User: Which surface does this nanobody cover on its target, a terminase from Pseudomonadaceae (possibly just one domain)?

Target: MPFDSEHFERLLQQARQQADQAAAQGDAQLQHAAFLTLLEAVRQLGAASGDWRRMVARATEDFQHDEGI

Starting nanobody: QVQLVESGGGPVEAGGSLRLSCAASGRSISNYLIAWFRQAPGKEREFLSVLIWSGGSASIADSVKGRFTMSRDPAKITVYLQMNGLKPEDTAVYYCAALPVYNYLSKYLSSAYDDWGQGTQVTVSS

Expert: It covers a largely helical face. Binder Val101, Tyr102, Tyr104 and Leu105, in CDR3, lie across target Leu11, Leu30, Ala33, Leu36 and Thr37, with glutamines nearby offering hydrogen bonds. CDR2 meets target Gln29, His32, Ala33 and Leu36, while CDR1 reaches Glu40. Numbering is sequential along each chain, not an antibody scheme. All structures and binding outcomes here are predictions from modeled interfaces, not measurements.

User: What do the binder mutations S57T and Y104N do?

Expert: Computed binding goes down sharply. Binder Ser57 originally hydrogen-bonds to target Gln29, and Tyr104 rests against target Gln29, Leu30 and Ala33. The variant has no reliable pose, but small, polar asparagine plausibly covers that greasy patch poorly.

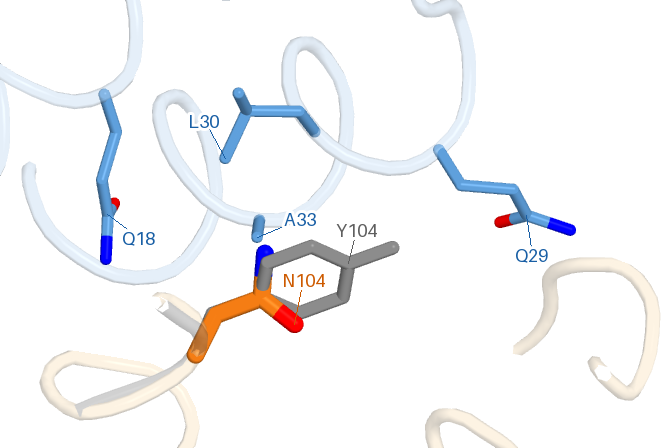
Y104N laid onto the earlier pose near target Gln29, Leu30 and Ala33, with the old side chain gray, the new orange and target residues blue. Each close-up shows one of several predicted models, with close polar atoms joined by dashes; only those that persist from model to model count as bonds in the text.

User: And G56Y with L105Y?

Expert: That design scores below the start. Binder Gly56 only grazes target Gln29 and His32, while Leu105 sits against target Gln17 and Leu30. Either tyrosine might be too bulky, though the new contacts are uncertain.

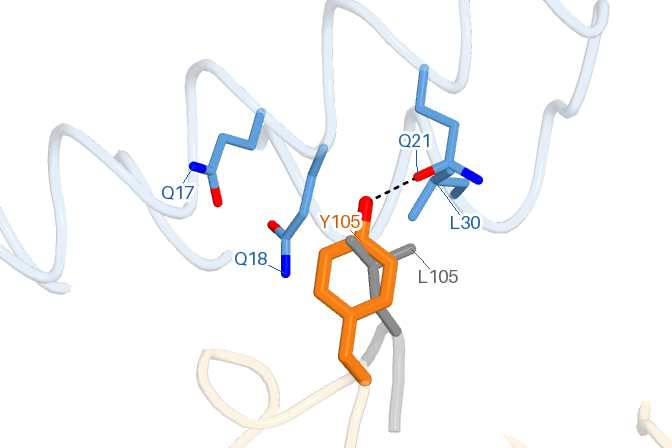
L105Y beside target Gln17, Gln18, Gln21 and Leu30.

User: How about I52H and V101N?

Expert: They bring a large predicted loss. Binder Ile52 and Val101 both touch target Ala33, with His32 and Leu36 as their respective other partners. No dependable pose emerges, perhaps because polar groups replace two hydrophobic contacts.

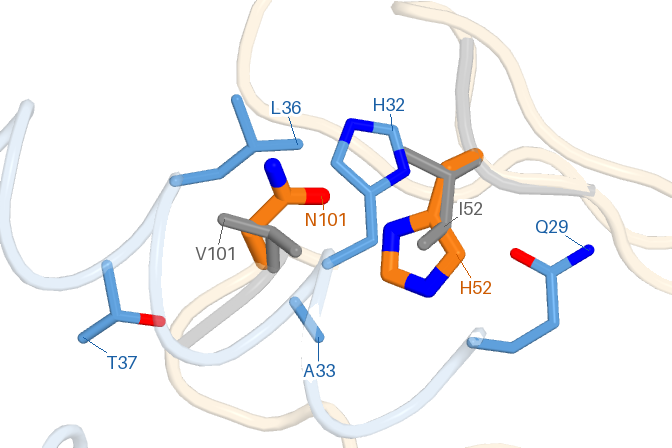
I52H and V101N on the earlier pose, near target His32, Ala33 and Leu36.

User: G56N plus Y104R?

Expert: This scores far below the start. Arginine would put a charge where binder Tyr104 covers target Leu30 and Ala33, and losing Gly56 may strain CDR2. With the pose unresolved, either could be responsible.

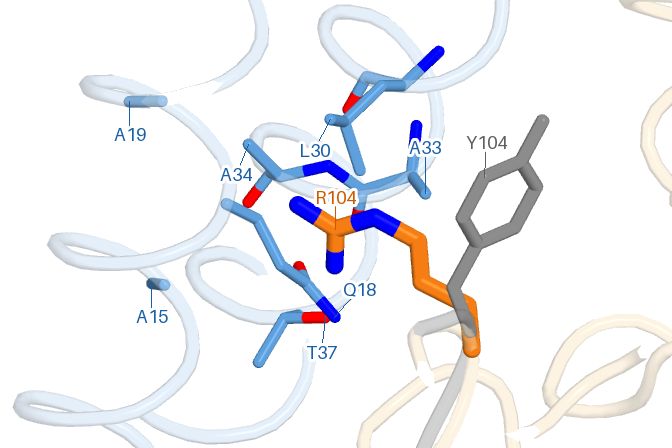
Y104R on the earlier pose, among target Gln18, Leu30, Ala33 and Thr37.

User: What about Y102F, Y104F and L105F together?

Expert: Computed binding drops steeply. Binder Tyr102 normally lies against target His7, Leu11, Gln14 and Thr37. The mutations remove two hydroxyls and enlarge position 105, leaving no trustworthy pose, so greater hydrophobicity alone seems insufficient.

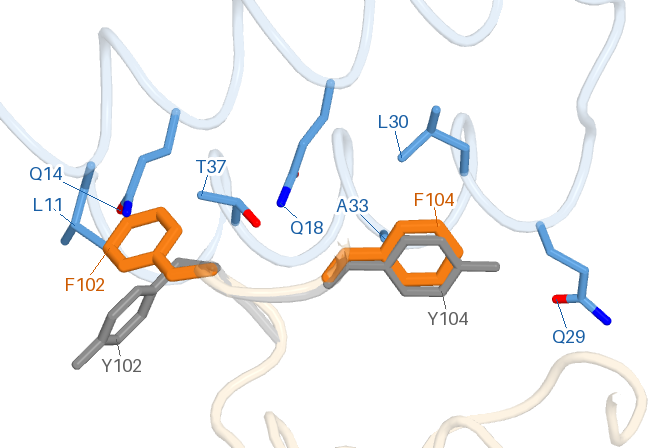
Y102F and Y104F on the earlier pose, near target Leu11, Gln14, Leu30 and Ala33.

User: V101R with Y102W?

Expert: The predicted loss is large. Binder Val101 nestles against target Ala33 and Leu36, and both it and Tyr102 make backbone hydrogen bonds to target Gln18. Bigger side chains could dislodge this stretch, although the model cannot place the variant reliably.

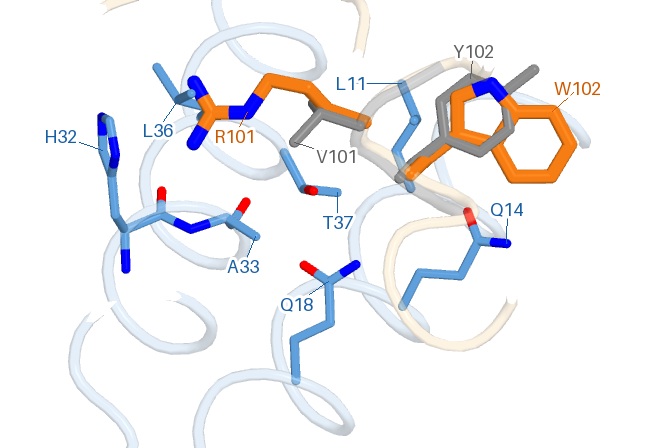
Y102W and V101R on the earlier pose, near target Leu11, Gln18, Ala33 and Leu36.

User: What does A58T do?

Expert: Computed binding goes up, making this the best design so far. Binder Ala58 has no steady contact, and threonine merely brushes target Gln29. Around it, binder Ile52 shifts from target His32 to Gln29, binder Ser59 hydrogen-bonds to Gln29, and the backbone of binder Tyr102 bonds to target Gln14. The benefit therefore looks indirect, perhaps a resettling of the loops.

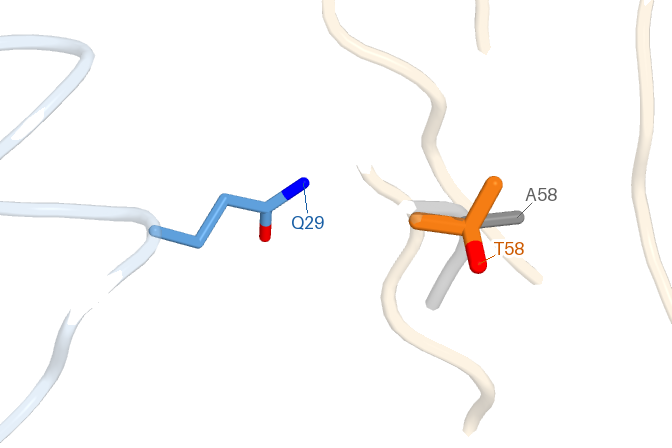
A58T beside target Gln29.

User: Keeping Thr58, what about V101S?

Expert: It scores far below the best design so far, with no convincing pose. This single mutation suggests that target Ala33 and Leu36 need valine's branched hydrocarbon, which small, polar serine cannot supply.

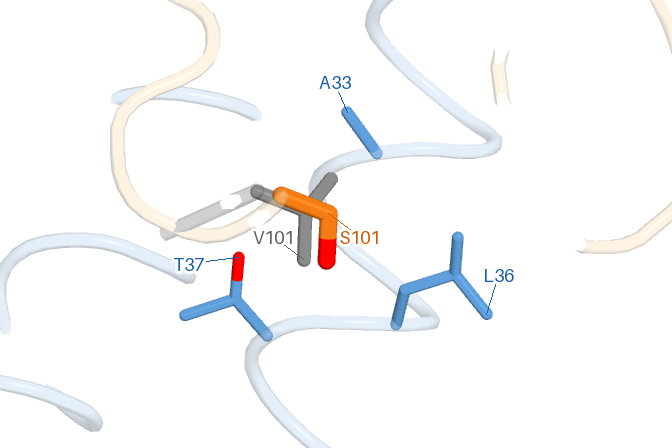
V101S near target Ala33, Leu36 and Thr37.

User: N31L and Y102N?

Expert: Computed binding falls a long way. Leucine cannot make binder Asn31's hydrogen bond to target Glu40, and asparagine lacks the ring that binder Tyr102 lays on target Leu11 and Thr37. The uncertain pose leaves their shares unclear.

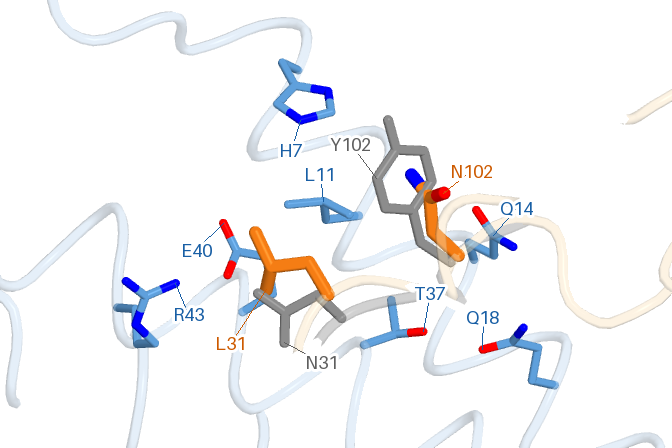
Y102N and N31L near target Leu11, Thr37, Glu40 and Arg43.

User: S59K with Y102H?

Expert: This is a predicted gain, and both mutations carry forward. In CDR2, Lys59 trades serine's hydrogen bond to target Gln29 for packing there and a salt bridge to target Asp27. Binder His102 leaves target His7 but keeps Leu11, Thr37 and the backbone bonds to Gln14 and Gln18. It also hydrogen-bonds to target Glu40, which binder Asn31 releases. Both new side chains suit acidic neighbors, so either may contribute.

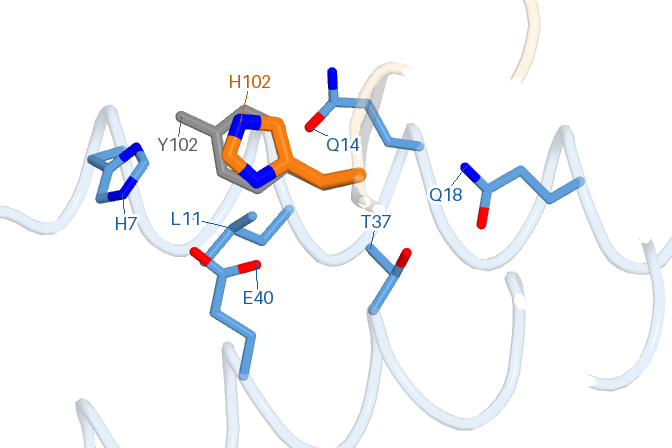
Y102H among target Leu11, Gln14, Gln18, Thr37 and Glu40.

User: From there, N31D?

Expert: Computed binding goes down heavily. Binder Asn31 now hydrogen-bonds to target Arg43, so aspartate might seem a natural partner, yet no reliable pose results. Repulsion from nearby target Glu40 is one possible reason.

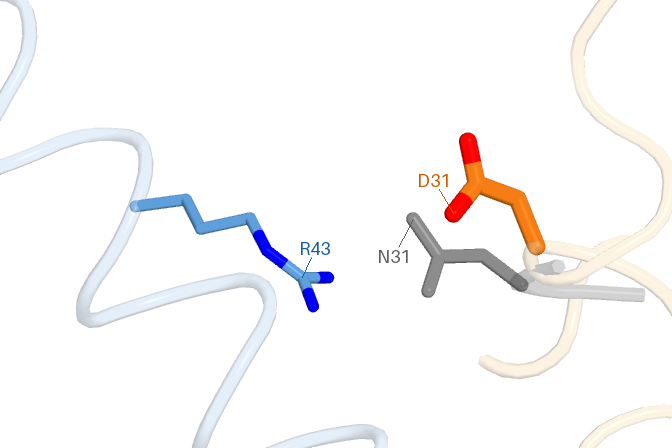
N31D on the earlier pose, beside target Arg43.

User: And L105G?

Expert: It scores well below the best design so far. Binder Leu105 packs against target Gln17, Gln18 and Leu30, whereas glycine holds no steady contact. Binder Val101 also loses its backbone bond to target Gln18, suggesting that leucine helps position the loop.

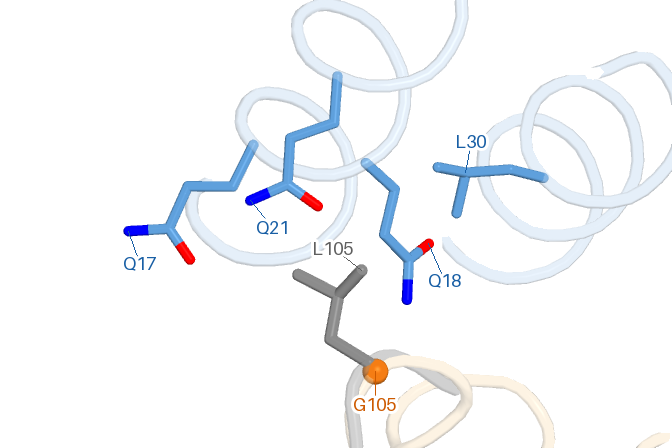
L105G near target Gln17, Gln18 and Leu30.

User: What happens with G55D?

Expert: There is a large predicted loss and no settled pose. Binder Gly55 has no steady target contact, so contacts don't explain this. CDR2 may need glycine's backbone freedom.

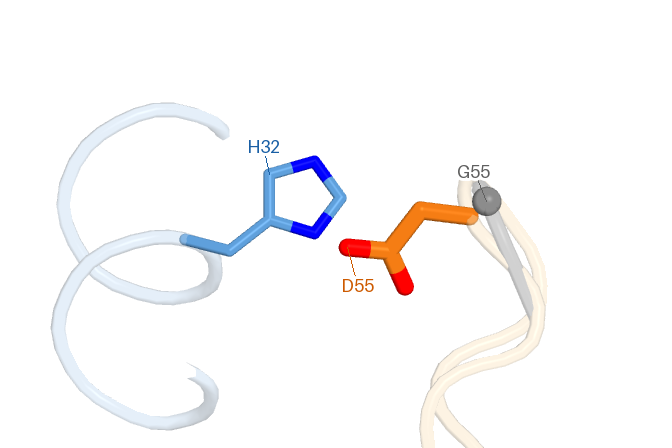
G55D on the earlier pose, near target His32.

User: V101H?

Expert: Computed binding plunges, and the pose becomes unreliable. Histidine is larger and more polar than binder Val101. Together with serine's result, this suggests the spot by target Ala33 and Leu36 prefers a compact nonpolar group.

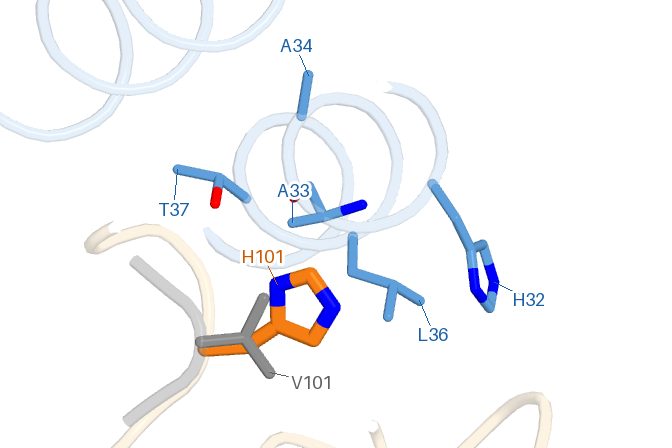
V101H on the earlier pose, near target Ala33, Leu36 and Thr37.

User: S54R and Y104H?

Expert: The pair scores far below the best design so far. Binder Ser54 touches target Leu36, while Tyr104 covers target Leu30 and Ala33 and now hydrogen-bonds to Gln29. Arginine and histidine may both suit these nonpolar partners poorly, but no firm pose confirms it.

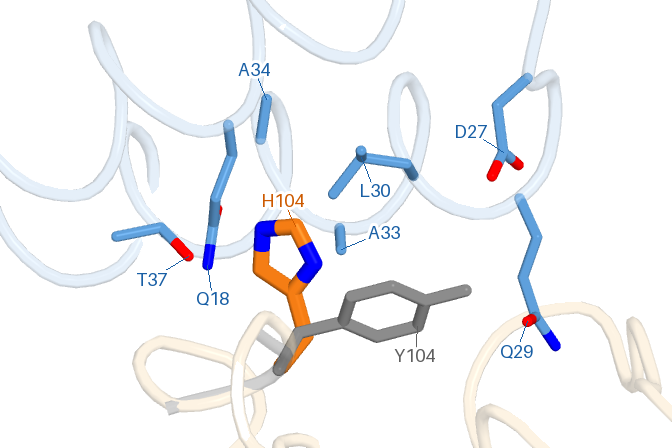
Y104H on the earlier pose, near target Gln29, Leu30 and Ala33.

User: How do N31P and L105M fare?

Expert: Computed binding goes down. Binder Pro31 gives up the hydrogen bond to target Arg43 with nothing in return. Binder Met105 keeps target Gln18 and Leu30 while exchanging Gln17 for Gln21. The lost CDR1 contact may matter more, but the effects aren't separated.

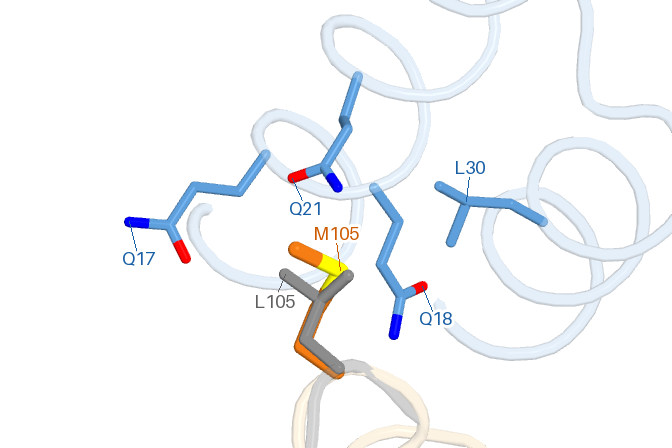
L105M among target Gln17, Gln18, Gln21 and Leu30.

User: K59S with L105F?

Expert: A steep predicted loss follows, without a dependable pose. Restoring binder Ser59 removes the salt bridge to target Asp27. Since earlier designs hold a pose with that serine, a stiff ring at binder position 105 crowding target Gln18 and Leu30 is a plausible cause.

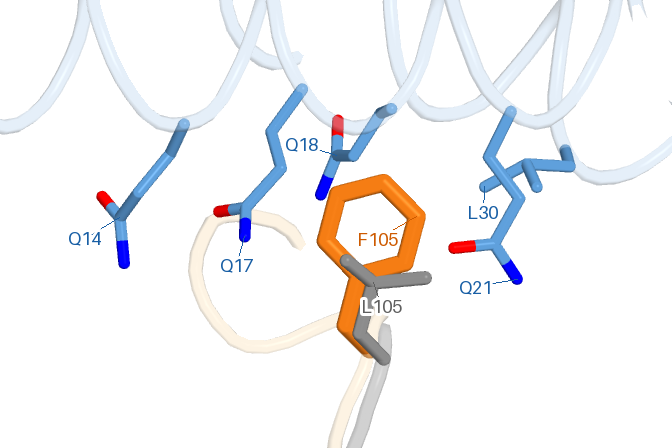
L105F on the earlier pose, near target Gln17, Gln18 and Leu30.

User: What about N31W, V50L and Y104I?

Expert: This design scores above the best design so far, and all three mutations stay. Binder Trp31 replaces a hydrogen bond to target Arg43 with packing across Leu39, Glu40 and Arg43, whose hydrocarbon portions can support a broad ring. Binder Ile104 keeps target Ala33 and trades Gln29 and Leu30 for Gln18. In CDR2, Leu50 only skims target Gln29, as valine does.

Meanwhile, binder Ile52 leaves target Ala33, and binder Lys59 loses target Asp27 and Gln29. The new packing may outweigh those losses, though no single mutation can be credited.

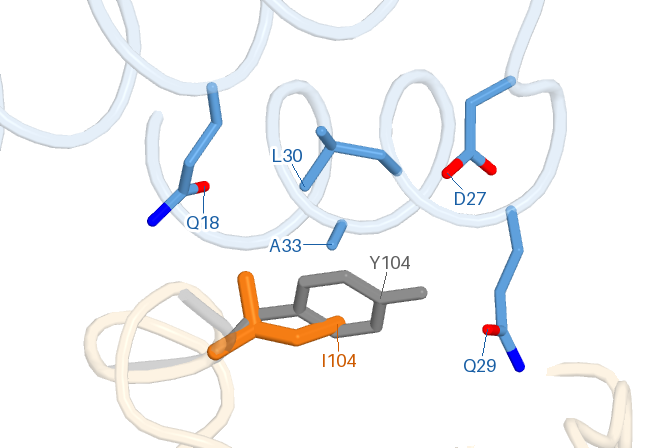
Y104I near target Gln18, Gln29, Leu30 and Ala33.

User: Which design is best overall?

Expert: That last one, carrying N31W, V50L, A58T, S59K, Y102H and Y104I. Its computed binding is far above the start's, with a moderately confident interface.

Final nanobody: QVQLVESGGGPVEAGGSLRLSCAASGRSISWYLIAWFRQAPGKEREFLSLLIWSGGSTKIADSVKGRFTMSRDPAKITVYLQMNGLKPEDTAVYYCAALPVHNILSKYLSSAYDDWGQGTQVTVSS

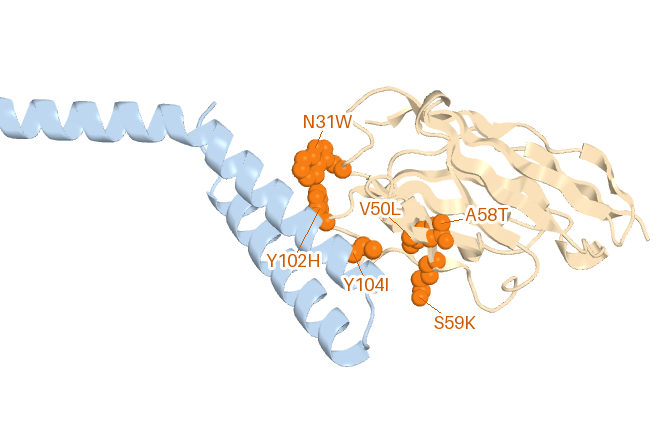
The final complex, with target pale blue, binder pale orange and side chains that differ from the start as orange spheres.

User: So what does this target want from a binder?

Expert: The predictions favor a closely fitted CDR3. The clearest evidence supports compact, nonpolar binder Val101 against target Ala33 and Leu36, and aliphatic Leu105 against target Gln18 and Leu30. Binder Asn103 and the backbone at 102 supply hydrogen bonds to the target's glutamines.

From combined mutations, they also favor binder His102, a modest ring that bonds to target Glu40, hydrophobic Ile104 over target Ala33, and broad Trp31 across target Leu39, Glu40 and Arg43. In CDR2, Ile52 and Ser57 hold target Gln29, Ser54 touches target Leu36, and Thr58 seems to help indirectly. The salt bridge from binder Lys59 appears dispensable.

They disfavor polar replacements at binder position 101, glycine at 105, and aspartate at 31 or 55. Aromatic rings at 105 and polar or charged replacements at 104 also look unpromising, though these appear only alongside other mutations.